Designing a minibinder against NH(3)-dependent NAD(+) synthetase

This site on NH(3)-dependent NAD(+) synthetase posed a problem of mixed chemistry. Its helices and loops placed aromatic and aliphatic side chains among acids and bases, so a binder had to cover greasy surface without stranding a charge or crowding it with another of the same sign. All structures and effects on binding described here came from computational prediction, and none was measured.

Target sequence: MSMQEKIMRELHVKPSIDPKQEIEDRVNFLKQYVKKTGAKGFVLGISGGQDSTLAGRLAQLAVESIREEGGDAQFIAVRLPHGTQQDEDDAQLALKFIKPDKSWKFDIKSTVSAFSDQYQQETGDQLTDFNKGNVKARTRMIAQYAIGGQEGLLVLGTDHAAEAVTGFFTKYGDGGADLLPLTGLTKRQGRTLLKELGAPERLYLKEPTADLLDEKPQQSDETELGISYDEIDDYLEGKEVSAKVSEALEKRYSMTEHKRQVPASMFDDWWK

Starting binder sequence: GEEEQKRLRKELKELLKELAEVMEEFLDKMVYMDDDASLVFKFFEMASSDLPSGNFYYPLQQYVNLAKQGISILRKKIQ

Computed backbone of the complex, before any changes:
Amino acid sequence: MSMQEKIMRELHVKPSIDPKQEIEDRVNFLKQYVKKTGAKGFVLGISGGQDSTLAGRLAQLAVESIREEGGDAQFIAVRLPHGTQQDEDDAQLALKFIKPDKSWKFDIKSTVSAFSDQYQQETGDQLTDFNKGNVKARTRMIAQYAIGGQEGLLVLGTDHAAEAVTGFFTKYGDGGADLLPLTGLTKRQGRTLLKELGAPERLYLKEPTADLLDEKPQQSDETELGISYDEIDDYLEGKEVSAKVSEALEKRYSMTEHKRQVPASMFDDWWK
Amino acid sequence: GEEEQKRLRKELKELLKELAEVMEEFLDKMVYMDDDASLVFKFFEMASSDLPSGNFYYPLQQYVNLAKQGISILRKKIQ
């Protein structure tokens, strides 16, 4: 079994999918899980990018389906901006498509600033912009869990195979969640689901972006040193890619196993 | 102005080449990639796409500053 086949198995990637069946299966997972726990539904941060838009629409479909069957569940979509309204139009477009039961806003700027100031005050060091980017992701996680705790809701994550293979997520930030409706999807497969669900194209053509956590329309103009999402998706879908791509992805995968695991304990063997 | 933008583009291109070299050394020598390193790698992918396309989400000076920080962060982790 090749390393590619091993990674595909571990990340639960299907080489091809039926979009209608995939949507149905993922909606059913959400319904079954929330009913099993007895929670009152879901909460999710909506960024206006592909991943949160897809997860949000699946969540809303799930809670509507529960109510049609006589149950009780709700979905709260929460915008989590850092101050400025960059990408605000995309977030509002996503909300119009998702049609969540409730739409809340929780600006994280003052919280992140207070934490950054406190860190410098207590340690004498200034957070790097990259560390602050991870603080933003964890602050958004805190906001989602605070809402979840107060409203009796489960926190959804947006992790999928392309982020899982590269480790392009913040552990206990956007990686901190109760359940993951997008597991096993490639970026391309996620776009296919959004298209099937009738999403405006702008919402699934964004690339990951500029606030280091936001997505923008997918468009790649790769240098020989970079790897595109198309190349990542080809690898994950079982297609042949260059040795450069496979070696880079396999190395990143091995180096980030700890981010896909719960905290290591003395009983674990994955780190040995 | 336009001359400042040309200077910043040239500086960013040189910094991204240096960052790529440090990233290769990081991948060769390190066992783990933590969240800070992961985000530096994610920044590199974004900047490598934005520079040739001309579609910048940040002012060019910010890309230059982030590239310098990324190099420093990875070098410190490599030691």

The binder had three helices and 79 residues, and every residue numbered higher than that belongs to the target. At the start, the binder's first helix and the following loop lay against Met255, while its second and third helices gathered around Phe130. The second helix also reached Phe168 and set Asp35 between Arg138 and Lys259. Each new design was made from the incumbent, the best design up to that point, and compared with it.

1. Leucine 27 to methionine in the first helix came with three swaps in the second: glutamate 45 to methionine, serine 48 to arginine and proline 52 to alanine. The design outperformed the start in silico and became the incumbent. Met45 gave up glutamate's salt bridge to the target's Arg252 and hydrogen bond to the Ile227 backbone, and lay between Phe168 and Tyr229, a natural setting for a flexible, nonpolar chain. Arg48 formed a salt bridge with Glu224, where serine had only grazed Thr223. Met27 added Arg252 to leucine's contacts with Lys251 and Met255, but lost a backbone hydrogen bond. Position 52 stayed clear of the target, although removing a proline may have steadied the helix. All four swaps were carried forward, with no way to divide the credit.

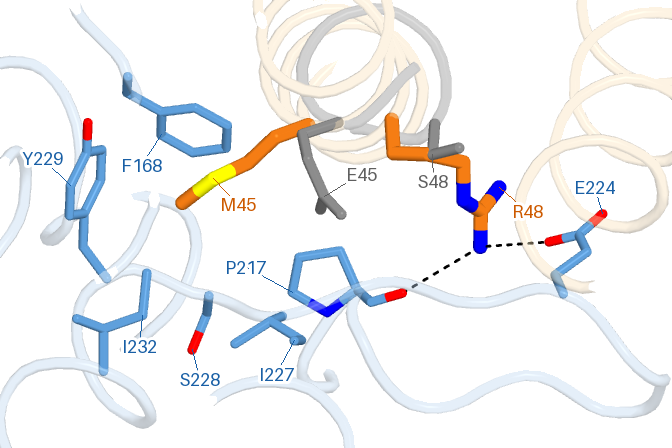
Glutamate 45 to methionine and serine 48 to arginine near the target's Phe168, Glu224 and Tyr229, with old side chains in gray, new ones in orange and target residues in blue. Each close-up shows one of several predicted models, with close polar atoms joined by dashes; some don't hold up in repeat predictions, and the text doesn't count them.

2. The next design combined glutamate 24 to methionine, valine 31 to phenylalanine, valine 40 to phenylalanine and arginine 48 to leucine. It scored far below the incumbent. No reliable placement of the binder emerged, so only the old contacts offered clues. Glu24 in the first helix and Val31 in the loop had been peripheral, but Val40 in the second helix had rested against the target's Phe130, where another ring may not have fitted. Leucine also could not replace the salt bridge from Arg48 to Glu224.

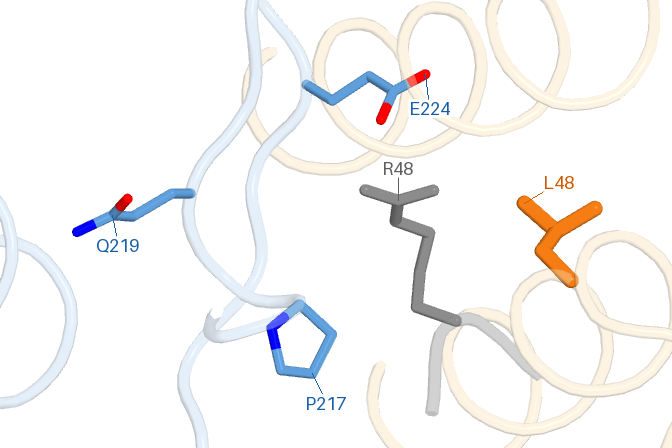
Arginine 48 to leucine, overlaid on the earlier design's pose, with the target's Pro217, Gln219 and Glu224.

3. Lysine 17 to histidine, valine 40 to lysine, serine 53 to leucine and glutamine 69 to serine together gave a much poorer predicted binder. Its position on the target was again uncertain. Lys17 and Ser53, in the first and second helices, had made no lasting contact, which directed suspicion to the other two. Lysine would have brought a charge to the Phe130 ring, and serine was probably too short to reproduce the hydrogen bonds that Gln69 made from the third helix to Asp129.

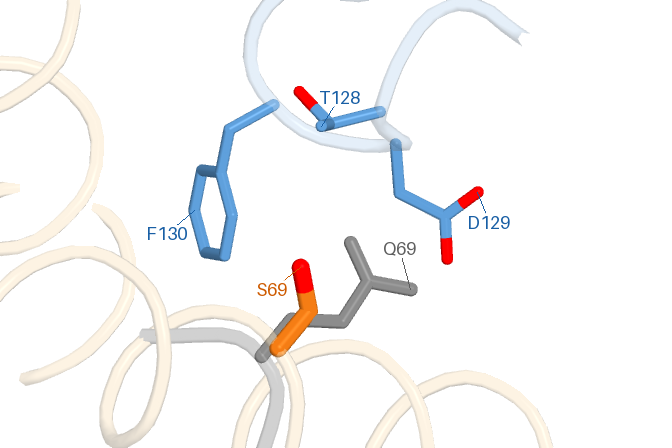
Glutamine 69 to serine beside the target's Thr128, Asp129 and Phe130.

4. With valine 40 to arginine and glutamine 69 to tryptophan, the design underperformed badly in silico. The prediction settled on no dependable complex. Both original residues had touched the target's Phe130, and both replacements were much larger, so crowding was a plausible cause. Tryptophan also lacked the amide suited to bonding with Asp129. Either swap could have been responsible.

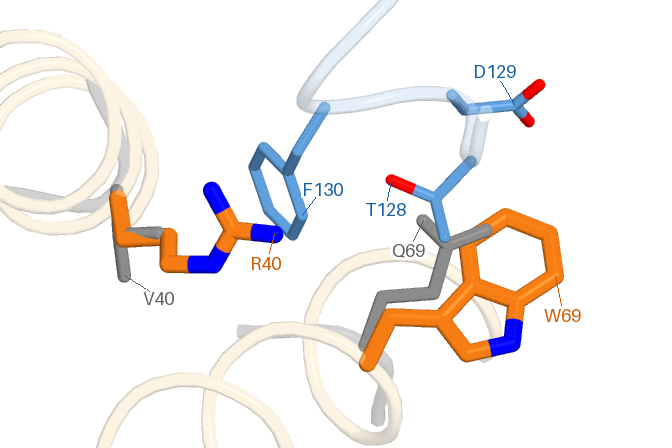
Glutamine 69 to tryptophan and valine 40 to arginine, with the target's Thr128, Asp129 and Phe130.

5. Glutamate 21 to valine, aspartate 34 to glutamate, phenylalanine 41 to proline and tyrosine 57 to arginine were tried together. This design was predicted to bind far more weakly. Val21 in the first helix and Glu34 in the first loop held no contact, and Arg57 in the second loop was as marginal as the tyrosine. Pro41 still touched the target's Arg252, but proline lacks the backbone NH that a helix needs and may have distorted the second helix. Consistent with that, the binder moved and nearby Asp36 lost its hydrogen bonds to Asn131 and Asn134.

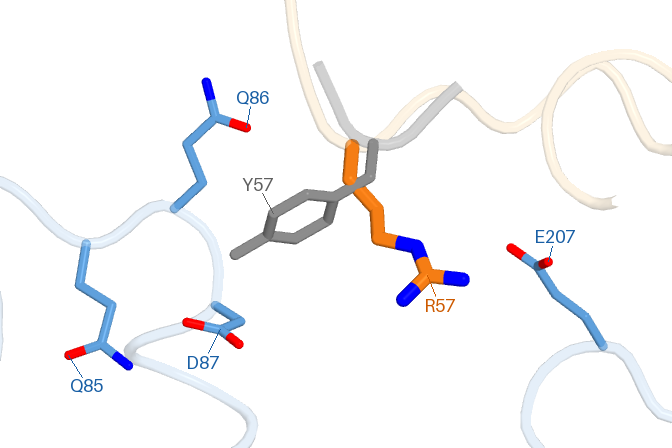
Tyrosine 57 to arginine near the target's Gln86, Asp87 and Glu207.

6. Methionine 30 to isoleucine and glutamine 69 to glutamate left predicted binding about the same, and the incumbent stayed. Loop position 30 only brushed the target's Met255 with either residue. Glu69 kept glutamine's reach and made hydrogen bonds to the backbone of Asp129 and Phe130, but lost the bond to the Asp129 side chain and put a negative charge near it. These gains and costs may have cancelled.

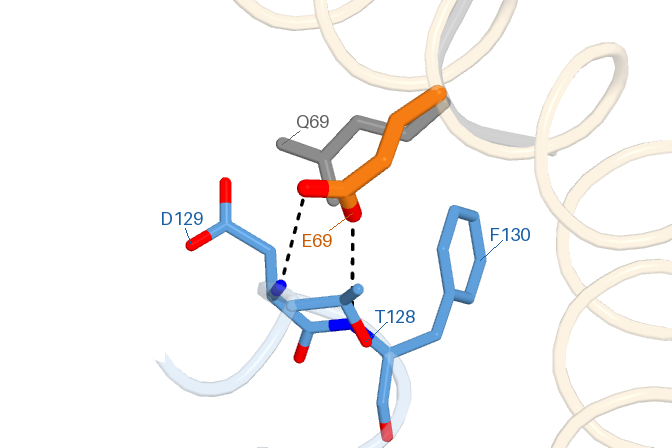
Glutamine 69 to glutamate alongside the target's Thr128, Asp129 and Phe130.

7. A design carrying valine 31 to serine and alanine 52 to glutamate scored level with the incumbent and was not kept. Ser31, like valine, skimmed the target's Met255, while Glu52 just reached Pro217. Both sat at the rim of the interface, where polar side chains could presumably stay in water at little cost.

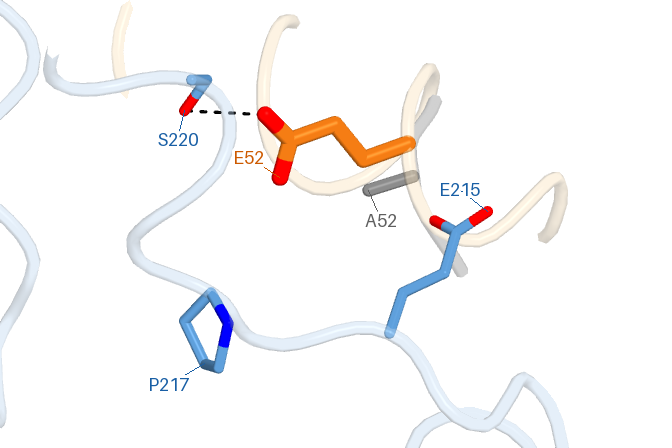
Alanine 52 to glutamate near the target's Glu215, Pro217 and Ser220.

8. Valine 31 to leucine, phenylalanine 44 to tyrosine, arginine 48 to glutamate and glycine 70 to leucine were predicted to destabilize the complex severely. No trustworthy binding mode remained to inspect. Glu48 would have faced the target's Glu224 with a like charge, and Tyr44 added a hydroxyl to a second-helix ring that had leaned on Leu225. Gly70 in the third helix had lain just within reach of Phe130, perhaps leaving no room for leucine. Any of these could have outweighed the change at peripheral position 31.

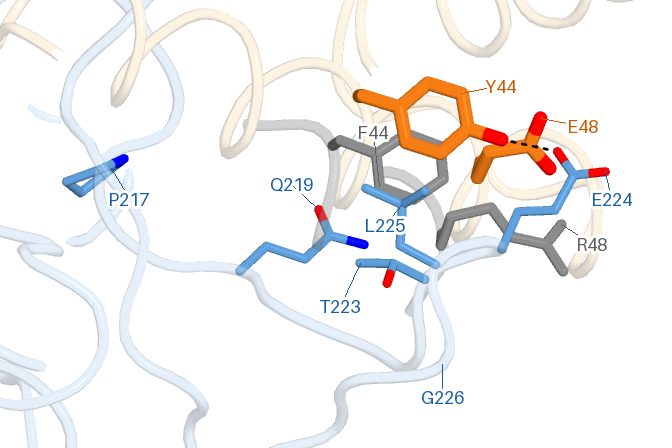
Arginine 48 to glutamate and phenylalanine 44 to tyrosine, with target residues including Glu224, Leu225 and Gly226.

9. Pairing methionine 30 to glutamate with glutamine 69 to asparagine made little difference in silico, so neither swap was retained. The shorter amide of Asn69 kept a hydrogen bond to the target's Asp129 and contact with Phe130, but lost the bond to the backbone. Glu30 settled against Lys251, though without a salt bridge. The binder shifted somewhat, with its Met27 regaining a backbone hydrogen bond to Lys251 and its Met33 losing side-chain packing against Met255.

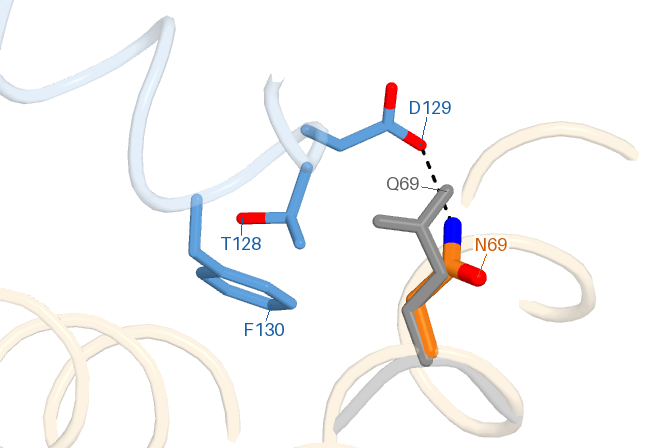
Glutamine 69 to asparagine next to the target's Thr128, Asp129 and Phe130.

10. Leucine 39 to isoleucine and glutamine 69 to valine yielded a far poorer predicted binder. In the second helix, Ile39 met the target's Phe130 and Gly133 just as leucine had. Val69 still touched Phe130 but lost every interaction with Asp129. Since glutamate and asparagine had both been tolerated while hydrogen bonding to that residue, the missing polar link was the likelier cause. Both new side chains also branch close to the backbone, which helices tend to disfavor.

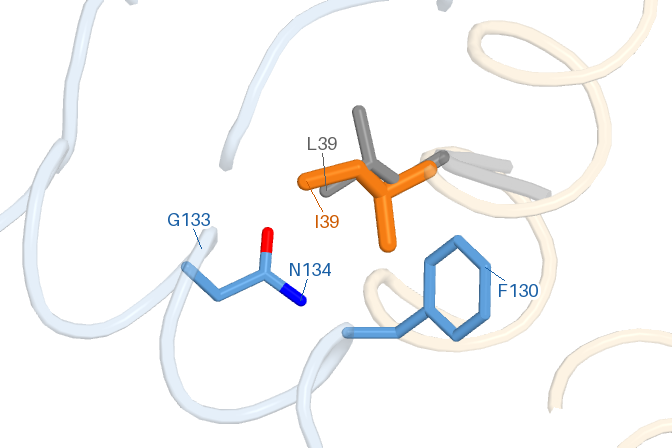
Leucine 39 to isoleucine against the target's Phe130, Gly133 and Asn134.

11. Two neighbors in the second helix changed next, lysine 42 to aspartate and phenylalanine 43 to arginine. Predicted binding was much weaker. Asp42 still touched the target's Phe168 and Arg43 still touched Phe130, but the binder was displaced and its Met45 lost Tyr229. Lysine's long hydrocarbon stem and phenylalanine's ring probably covered these aromatic residues better than a short acid and a charged guanidinium could.

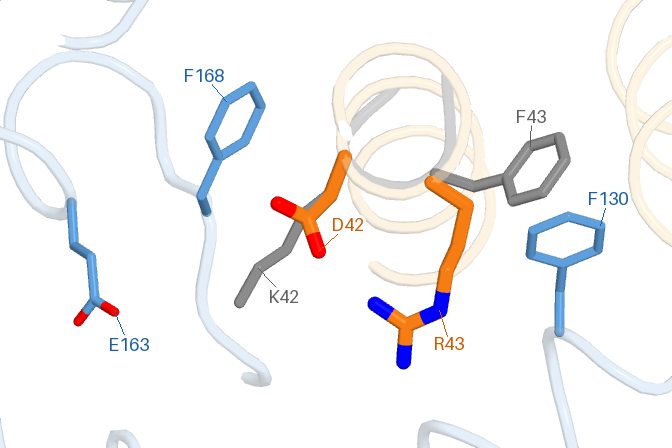
Lysine 42 to aspartate and phenylalanine 43 to arginine, with the target's Phe130, Glu163 and Phe168.

12. Aspartate 35 to phenylalanine and tyrosine 57 to phenylalanine put the design far below the incumbent in silico. From the start of the second helix, Asp35 had made salt bridges with the target's Arg138 and Lys259 and hydrogen bonds with Asn134 and the Lys171 backbone. Phe35 exchanged these for nonpolar contact with Asn134, Phe168, Phe169 and Thr170. The binder repositioned, loosening the hold of its Phe26 and Met33 on the stretch from Met255 to His258. Position 57 was marginal before and after, so the lost charge network was the more likely explanation.

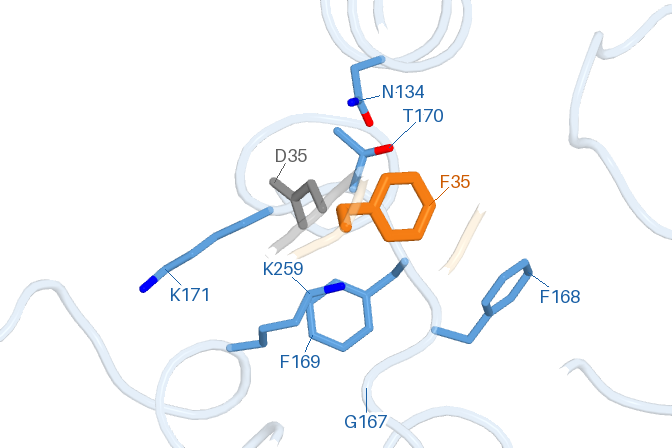
Aspartate 35 to phenylalanine among target residues including Asn134, Phe168, Lys171 and Lys259.

13. Valine 40 to isoleucine and methionine 46 to aspartate, both in the second helix, were predicted to stabilize the complex, and this design became the incumbent. Ile40 kept the contact with the target's Phe130 and offered one more carbon, suggesting room for modest aliphatic growth where phenylalanine, lysine and arginine had accompanied large losses. Met46 had found no lasting partner, whereas Asp46 formed a hydrogen bond with Tyr229, whose hydroxyl suits a carboxylate. The binder's Met45 also gained contact with Ile232. The two swaps were not tested separately.

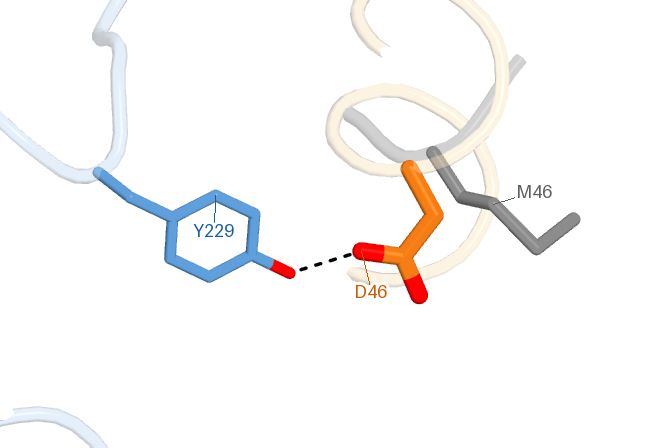
Methionine 46 to aspartate beside the target's Tyr229.

14. Alanine 20 to asparagine, methionine 27 to tyrosine, leucine 51 to tyrosine and leucine 66 to valine came as a set. The design underperformed the new incumbent by a wide margin in silico. Asn20 in the first helix and Tyr51 in the second made only glancing contacts, and Tyr27 kept methionine's partners while trading a backbone hydrogen bond to the target's Lys251 for a bond to Arg252. In the third helix, the shorter Val66 retained Phe130 but no longer reached Asp129. The binder's Asp36 also lost its bond to Asn131, and Met45 exchanged Ile232 for Ile227 and Ser228. These small changes did not clearly account for so large a drop.

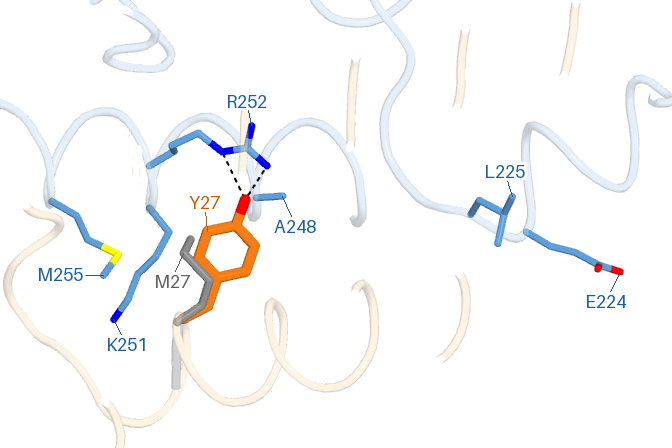
Methionine 27 to tyrosine with target residues including Lys251, Arg252 and Met255.

Design 13 was the best overall. It carried Met27, Ile40, Met45, Asp46, Arg48 and Ala52, and was a far better predicted binder than the start, with a confidently modelled interface.

Final binder sequence: GEEEQKRLRKELKELLKELAEVMEEFMDKMVYMDDDASLIFKFFMDARSDLASGNFYYPLQQYVNLAKQGISILRKKIQ

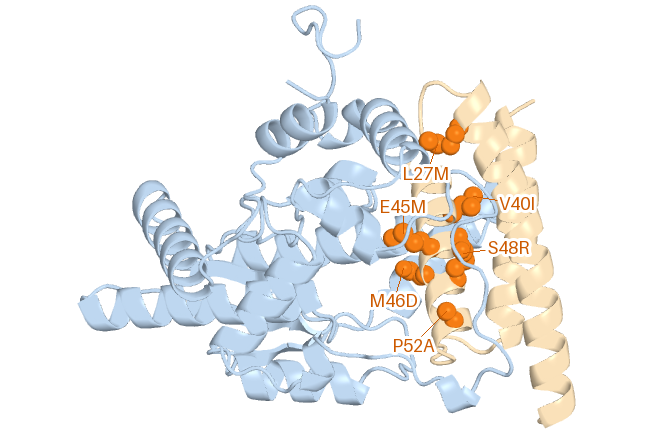
The whole final complex, with the target in pale blue, the binder in pale orange and side chains that differ from the start as orange spheres.

The predictions favored a close nonpolar enclosure for the target's Phe130, built from the binder's Leu39, Ile40, Phe43, Leu66 and Ile73, with a hydrogen-bonding side chain such as glutamine at 69 to hold Asp129. The target's Phe168 was covered by Phe41, the stem of Lys42 and Met45, with Asp46 bonding to nearby Tyr229. Between these patches, the favored arrangement was polar: an acid at 35 for Arg138 and Lys259, supported by Asp36 and Ser38. The binder's Phe26, Met27 and Met33 supplied nonpolar cover for Met255. Arginine at 48 was present in both improved designs, although in the final one it lay against Gly226 and no longer paired with Glu224.

Because swaps always came in groups, the cautions are inferences. The predictions argued against aromatic or charged residues at 40, proline within the second helix, loss of the acid at 35, loss of hydrogen bonding at 69, and the combination of aspartate at 42 with arginine at 43. Rim positions 30, 31 and 52 accepted polar side chains with little predicted change.